Engineer: The target is a bacterial Rieske domain-containing protein, or possibly one domain of it. The site is a patch of loops and strands, and the binder is a 79-residue minibinder.

Target: MKLHILFVISLFLMSGSCGKQNTHPVPYVPFNQSIDLNLPSYYALSGVGGFAYVIGGSRGIIVYRRSIDEFIAFDRHSPADPNAACDKPLYPDADNFLILKDSCSGATFSLYDGSPISGSQYGLMQYACNFNGNNIVTIYN

Starting binder: QVSPVFIRIFLIFMLKNGGKKFKPKPGEAPEEIMKRFAKTKEGEKFLKYLKEQIEENKNDGKKHKEFKDALKEFKKYMQ

Folding the sequences together gives this model.
């Protein structure tokens, strides 16, 4: 009779001991799409050092070609703006090579590896990239 | 291939020191960009900065190693 009540209370206490899972301020949004570098929207990615935008994720995705065989991709949702209060997502700073900028907070990030430069304790939300060696880049999380 | 830690050190330097804006040329890969930067007066200032940071951080094992590795990498671009 009272044994079932004690068992239920024990299960409730065990459930209440879950740790916090708040490790990154940018929300996770499932994404898995391939892009074709032969399409006009992605022509800049045909050259090393180029970047392009991809619709998806929390506030859009920026893809950068680091070398002939290597792409890197980040969510344009600024970790310094977790509630997306700023009207503009992260964008490349016209004045500073490889800087992504949060126009509202002034936080800056490296487009090369997603690390925070100034104004944020967190780096960018990153997506995996798989390049087929020709014209197809698959971006996913 | 340019090290991500080196790029971060470079970007911090450029933002902090109020140096002239340094923009890539169309189609310029990161290594080409660093080689061109290394030939500027700003590149000479960055070399001096790296040497100063190595000494200033000699008691911080992680930062000391990062600046030493960055100096080694930057010397490759200066040739």
């Amino acid at each position: 009779m009272k044994l079932h009540i004690l068992f239920v209370i024990s299960l409730f206490l065990m459930s209440g001991s879950c740790g916090k899972q708040n490790t990154h301020p940018v929300p996770y949004v499932p994404f898995n799409q391939s892009i074709d570098l032969n399409l006009p929207s992605y022509y800049a990615l045909s050259g090393v050092g180029g970047f392009a935008y991809v619709i998806g994720g929390s506030r859009g995705i920026i893809v950068y070609r680091r070398s002939i065989d290597e792409f890197i991709a980040f969510d344009r949702h600024s970790p310094a703006d977790p509630n997306a209060a700023c009207d503009k997502p992260l964008y490349p700073d016209a004045d500073n090579f490889l800087i992504l900028k949060d126009s509202c907070s002034g936080a800056t990030f490296s487009l090369y590896d997603g690390s925070p430069i100034s104004g944020s304790q967190y780096g960018l939300m990153q997506y995996a990239c798989n390049f087929n060696g020709n014209n197809i880049v698959t971006i996913y999380n | 291939q340019v090290s991500p830690v080196f790029i971060r050190i470079f970007l911090i330097f450029m933002l902090k020191n109020g140096g002239k804006k340094f923009k890539p040329k169309p189609g310029e890969a990161p290594e080409e960009i660093m080689k061109r930067f290394a030939k500027t007066k700003e590149g000479e200032k960055f070399l001096k900065y790296l040497k100063e940071q190595i000494e200033e951080n000699k008691n911080d094992g992680k930062k000391h190693k990062e600046f030493k590795d960055a100096l080694k990498e930057f010397k490759k671009y200066m040739q």

How do they meet?

Analyst: All structures and binding outcomes here are computed rather than measured. The binder's first helix lays Pro4, Ile7, Arg8 and Leu11 across a largely hydrophobic surface that includes target Leu98, Ile99, Tyr112 and Ile117. Binder Phe10, Pro24, Ile33 and Met34 gather around target Phe97.

Engineer: Call the best design so far the template. Does V2Y+P4Y+K21P+A29Y weaken or strengthen binding?

Analyst: It greatly weakens predicted binding. In the binder's loops, Tyr2 keeps a backbone hydrogen bond to target Tyr112 and adds packing, while Pro21 and Tyr29 reach target Asp95 and Ile68, respectively. Binder Tyr4 keeps the proline's partners, but Arg8 loses target Ile117 and binder Pro30 loses target Tyr112. No single change can be blamed.

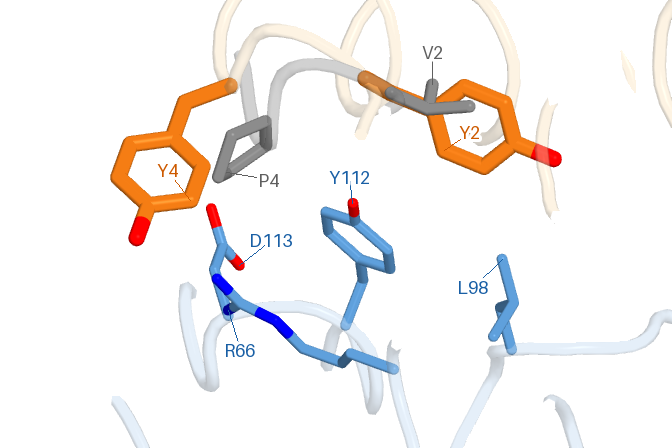
P4Y and V2Y, with old side chains in gray, new ones in orange, and target Arg66, Leu98, Tyr112 and Asp113 in blue. Each close-up shows one of several predicted models, with close polar atoms joined by dashes; the text goes by what most predictions agree on, which may be fewer bonds.

Engineer: Explain how F10L changes binding.

Analyst: It leaves predicted binding about as is, so the template stays. Leucine meets target Phe97 from the first helix as phenylalanine does, and binder Leu15 picks up target Thr108 and Ile117. An aromatic ring seems unnecessary here.

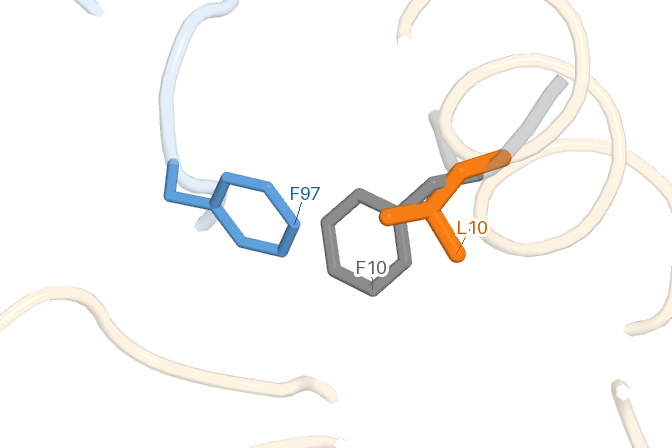
F10L beside target Phe97.

Engineer: Is the S3M+L11F+K23H+E28I candidate an improvement over the template?

Analyst: No, it's a large predicted step backward. The binder cannot be placed reliably, so its new contacts are unknown. In the template, the three loop positions only graze the target, whereas binder Leu11 nestles among target Leu98, Ile99, Ser110 and Ile117. Phenylalanine may crowd that spot, though the change isn't isolated.

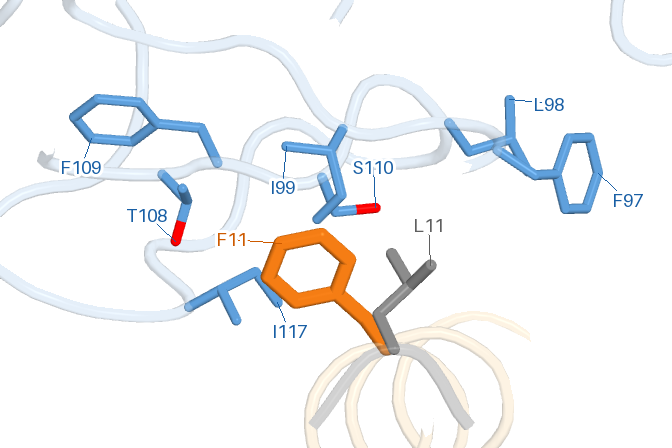
L11F laid onto the earlier design's pose, near target Leu98, Ile99, Ser110 and Ile117.

Engineer: Compare L11S with the template: which binds more tightly?

Analyst: The template does, in the prediction. Of the leucine's target partners, serine retains only Ile99, and binder Arg8 also loses target Ile117. A small polar side chain probably leaves this hydrophobic spot underfilled.

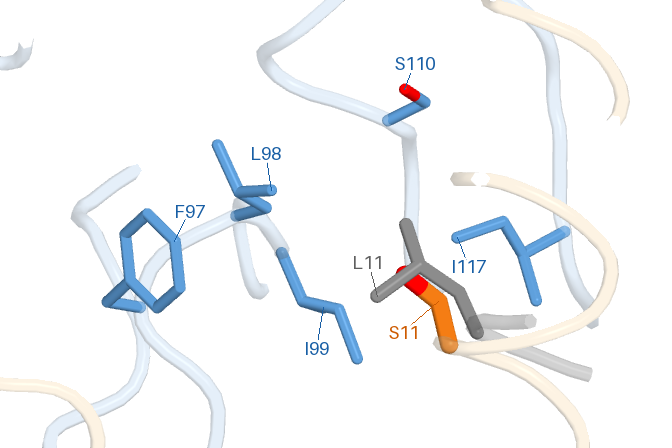
L11S among target Leu98, Ile99, Ser110 and Ile117.

Engineer: In the model, does I7V tighten or loosen the complex?

Analyst: Neither; the modelled complex is about as tight, and the template stays. The shorter valine, in the first helix, still touches target Tyr112 but no longer reaches Leu98, at no apparent cost.

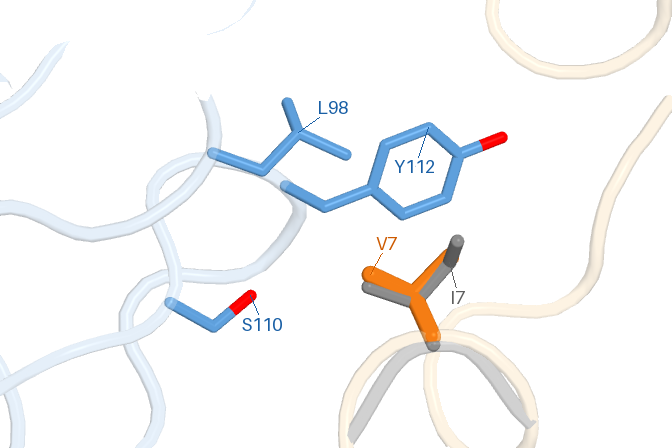
I7V near target Leu98, Ser110 and Tyr112.

Engineer: Does S3N+I12Y+K23L+A29S weaken or strengthen binding?

Analyst: Neither; predicted binding is steady, and nothing is kept. Binder Tyr12, in the first helix, settles against target Ile117 as binder Arg8 leaves it. In the binder's loops, Leu23 leans on target Asp95, Ser29 only brushes the alanine's partner, target Val48, and Asn3 makes no lasting contact. Gains and losses may cancel.

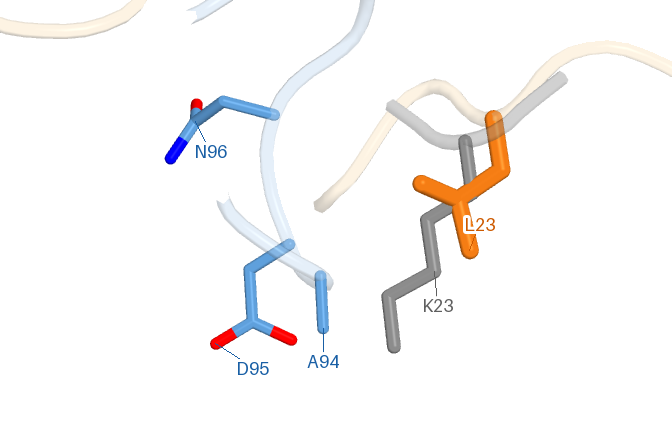
K23L beside target Ala94, Asp95 and Asn96.

Engineer: Briefly, how does Q1H change binding?

Analyst: It leaves computed binding much the same, so the template stands. The binder's terminal glutamine skims target Arg66, Ser67, Glu70 and Tyr112, while histidine skims just Arg66 and Tyr112. Such glancing contacts probably contribute little.

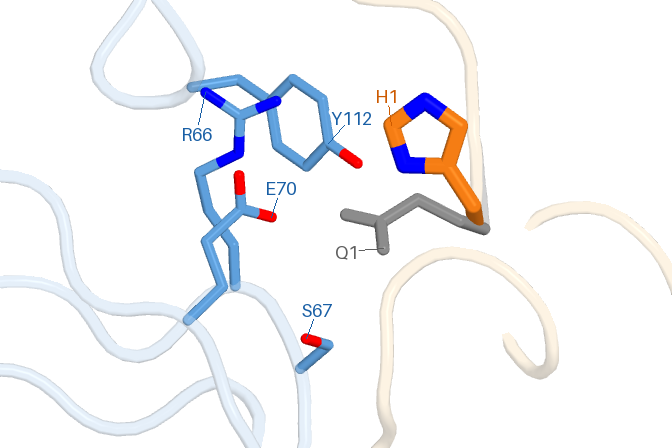
Q1H near target Arg66, Ser67, Glu70 and Tyr112.

Engineer: Is L11M an improvement over the template?

Analyst: Yes, a predicted improvement, and it becomes the template. Methionine keeps the leucine's target partners. Elsewhere, binder Lys23, Pro24 and Pro26 gain contacts with target Asp95, Asn96 and Phe51, respectively, while binder Ile7, Arg8 and Phe10 lose target Leu98, Ile117 and Phe97. The flexible hydrophobic chain may let the binder settle with its loop closer to the target.

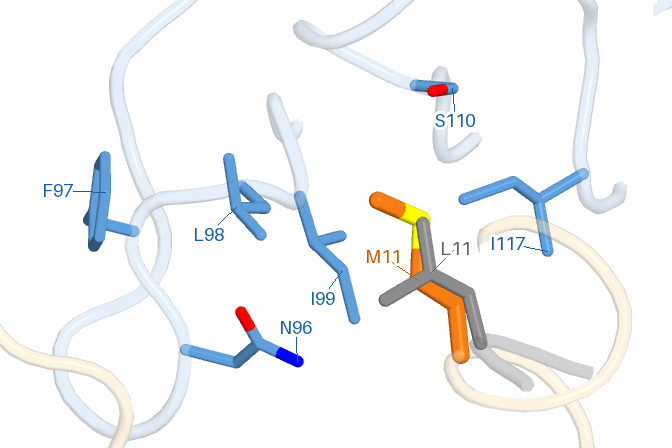
L11M among target Leu98, Ile99, Ser110 and Ile117.

Engineer: Which binds more tightly, the M14Y candidate or the template?

Analyst: Neither; they look equivalent in the model, so the change isn't kept. Binder Met14, in the first helix, has no stable partner, whereas tyrosine lies against target Asn96 and Ile99. The contacts don't explain why that brings no gain.

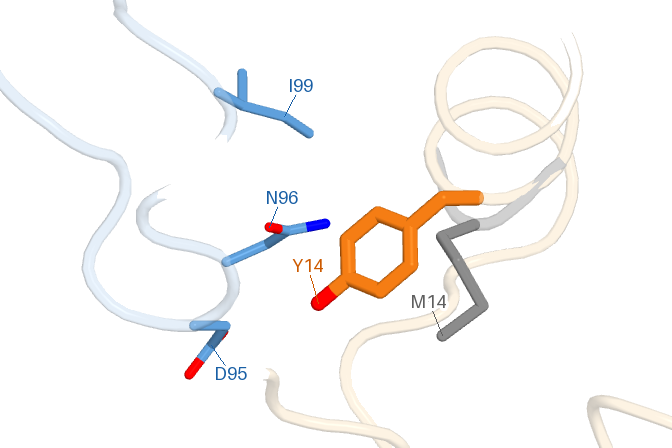
M14Y beside target Asp95, Asn96 and Ile99.

Engineer: Does I7M tighten or loosen the modelled complex?

Analyst: It tightens the modelled complex and is carried forward. In this template, binder Ile7 touches only target Tyr112, and methionine reaches Leu98 as well. Since valine gives up that same contact without penalty, the benefit may lie in how the longer, unbranched chain fits this template.

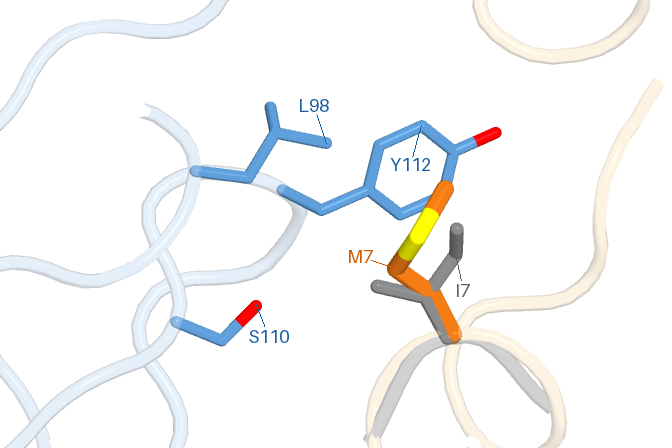
I7M near target Leu98, Ser110 and Tyr112.

Engineer: Does M11L+M14Y+L15V+P26I weaken or strengthen binding?

Analyst: It strengthens predicted binding, and all four changes enter the template. Binder position 11 returns to leucine with the same partners, and Tyr14 adds target Asn96 and Ile99. Binder Val15, also in the first helix, keeps target Ile99 and adds Ile117. In the binder's loop, Ile26 meets target Phe51 and Phe97 as proline does. Earlier, M14Y alone is neutral and methionine beats leucine, so the gain may come from the other two changes or from the combination.

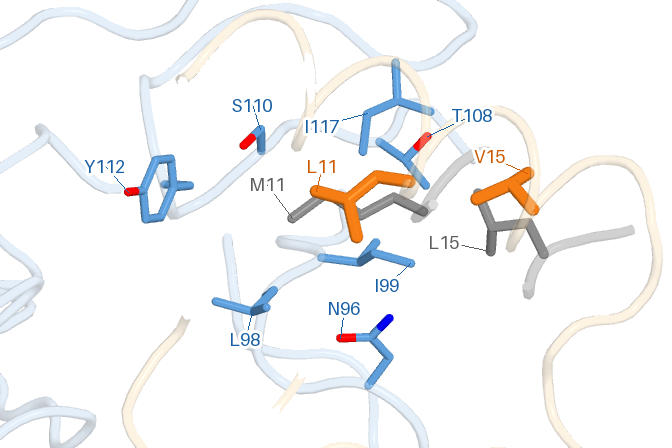
M11L and L15V near target Leu98, Ile99, Ser110 and Ile117.

Engineer: Explain how S3A+K23R+E28F+I33D changes binding.

Analyst: It sharply erodes predicted binding. Binder Asp33, in the second helix, loses the isoleucine's contact with target Phe97, and binder Arg23 drops the salt bridge that the template's lysine makes with target Asp95. Binder Ala3 stays peripheral. Binder Phe28 reaches target Phe97, but its loop neighbours suffer: Pro24 leaves target Asn96 and Phe97, and Ile26 leaves target Phe51. Putting a charge into a hydrophobic cluster is a plausible cause, though not an isolated one.

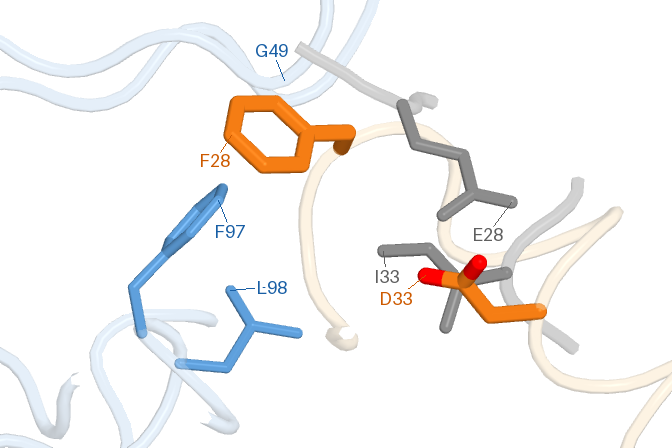
E28F and I33D near target Gly49, Phe97 and Leu98.

Engineer: Is M7F+L11P+K20F+K25R an improvement over the template?

Analyst: No, it's predicted to be a big step backward. Binder Phe7 keeps the methionine's partners, and loop positions 20 and 25 have little contact either way. Binder Pro11, however, loses target Leu98 and Ser110. Binder Val2 also loses its hydrogen bond to target Tyr112, and binder Pro4 leaves target Asp113. Proline lacks a backbone amide hydrogen and may distort the middle of the helix, but the other changes could contribute.

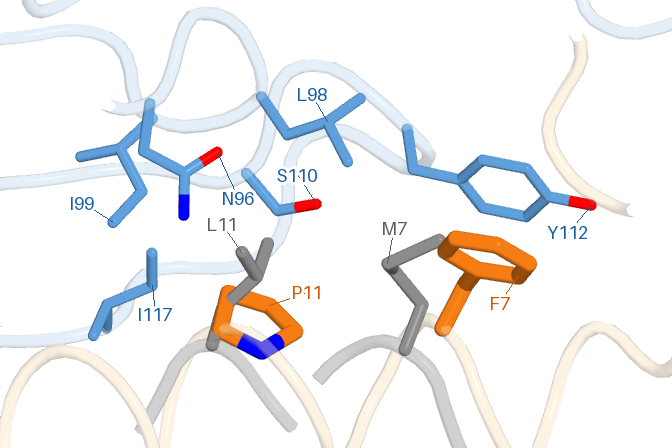
L11P and M7F near target Leu98, Ile99, Ser110, Tyr112 and Ile117.

Engineer: Compare Q1S+Y14Q+G19K+I26P with the template: which binds more tightly?

Analyst: Neither; their predicted binding is similar, and the template stays. Binder Gln14 trades the tyrosine's packing for a hydrogen bond to target Asn96. In the binder's loop, Lys19 gains a salt bridge with target Asp93 and touches target Ile99. Binder Ser1 and Pro26 keep their predecessors' contacts, while Val15 loses target Ile117. New polar contacts may offset lost packing.

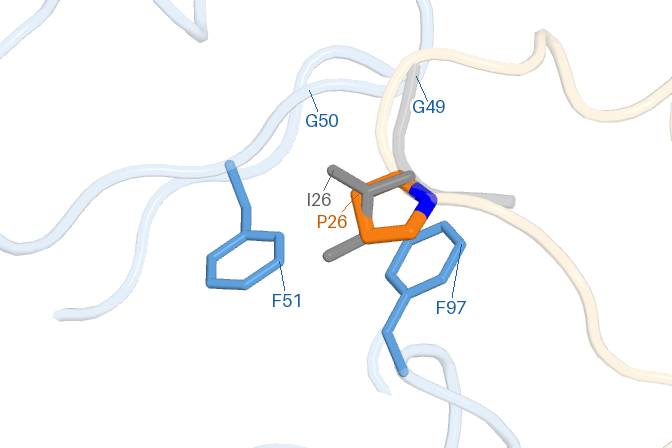
I26P beside target Gly49, Gly50, Phe51 and Phe97.

Engineer: In the model, does V2F+P24Y+I26L+G27S tighten or loosen the complex?

Analyst: It loosens the modelled complex severely, leaving no trustworthy arrangement to inspect. All four binder positions are loop residues that engage the target in the template. Val2 and Gly27 make backbone hydrogen bonds to target Tyr112 and Gly49, while binder Pro24 and Ile26 flank target Phe97. Replacing both proline and glycine may disturb the loop's shape, but the cause is unresolved.

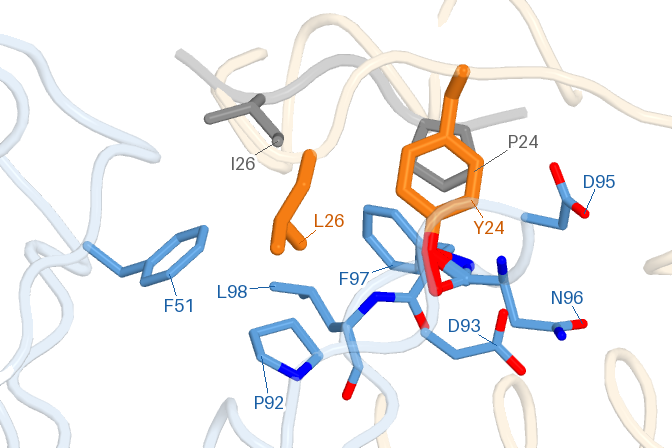
P24Y and I26L near target Phe51, Asp95, Asn96 and Phe97.

Engineer: Does P4V weaken or strengthen binding?

Analyst: Neither; computed binding holds steady, and proline stays. At the start of the first helix, valine rests against target Tyr112 and Asp113 just as proline does. Either compact nonpolar residue seems to serve.

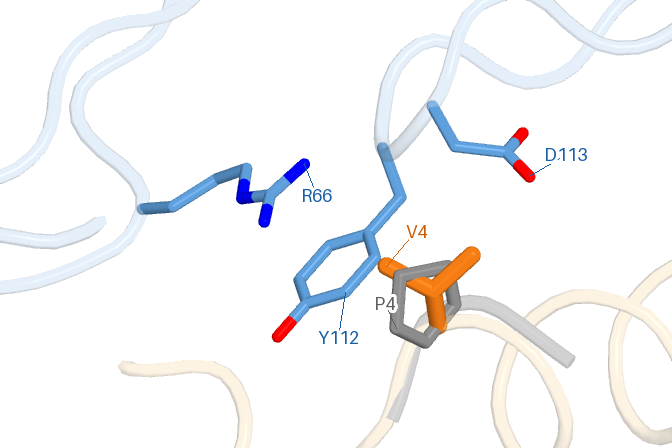
P4V near target Arg66, Tyr112 and Asp113.

Engineer: How does I33Y change binding?

Analyst: It erodes predicted binding. Tyrosine contacts target Leu98 instead of Phe97. Binder Ile26 also loses target Phe51 and Phe97, and binder Val15 loses target Ile117, although binder Gln1 gains a hydrogen bond to target Ser67. The larger ring probably disrupts the cluster around target Phe97.

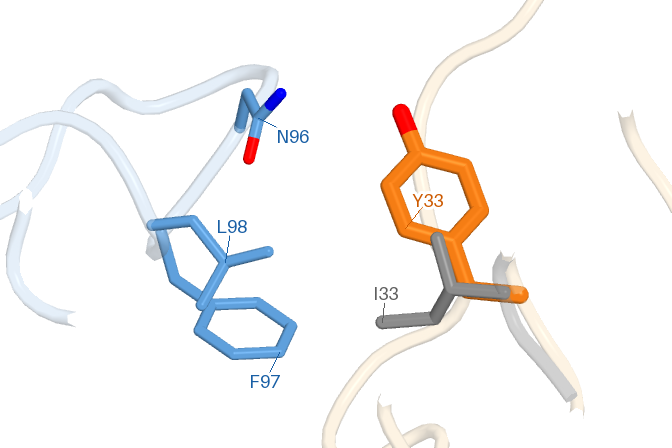
I33Y beside target Asn96, Phe97 and Leu98.

Engineer: Is the K23S candidate an improvement over the template?

Analyst: No, it's predicted to be on par, so lysine stays. Serine exchanges the loop's salt bridge with target Asp95 for a hydrogen bond to that residue's backbone, which suggests the charge is dispensable.

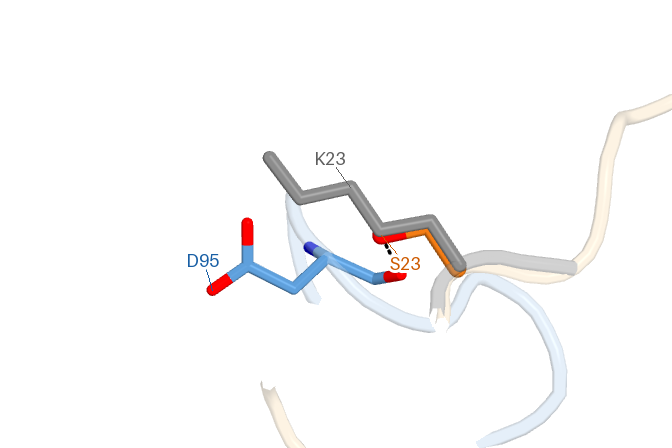
K23S beside target Asp95.

Engineer: Which design is best overall?

Analyst: The one carrying I7M+M14Y+L15V+P26I, with position 11 back at its original leucine. It is predicted to bind far better than the starting design, and its interface is modelled with confidence.

Final binder: QVSPVFMRIFLIFYVKNGGKKFKPKIGEAPEEIMKRFAKTKEGEKFLKYLKEQIEENKNDGKKHKEFKDALKEFKKYMQ

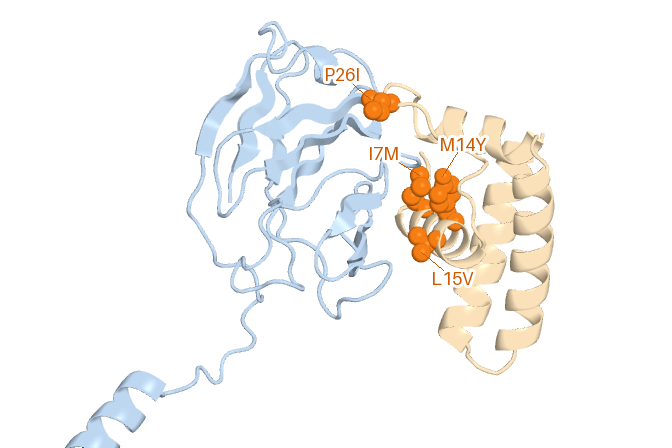
The whole final complex, with the target in pale blue, the binder in pale orange and side chains that differ from the start as orange spheres.

Engineer: What does this target want from a binder?

Analyst: The predictions favor well-fitted hydrophobic side chains on two neighbouring patches. The binder's first helix covers one, with methionine at position 7 spanning target Leu98 and Tyr112, and leucine or methionine at 11 among target Leu98, Ile99, Ser110 and Ile117. The other centres on target Phe97, enclosed by binder Pro24, Ile26 and Ile33. Binder Tyr14 and Val15 extend the helix's coverage, though they and Ile26 show a benefit only within a combined change.

Around the edges, the best design keeps backbone hydrogen bonds from binder Val2 and Gly27 to target Tyr112 and Gly49. There is some latitude: binder position 4 accepts proline or valine, and 23 accepts lysine or serine.

The predictions argue against serine at binder position 11 and tyrosine at 33. Proline or phenylalanine at 11, aspartate at 33, and replacing Pro24 and Gly27 are also suspect, but only on the evidence of combined changes. Added contacts alone don't reliably improve predicted binding, so judge each change by whether both hydrophobic patches stay covered.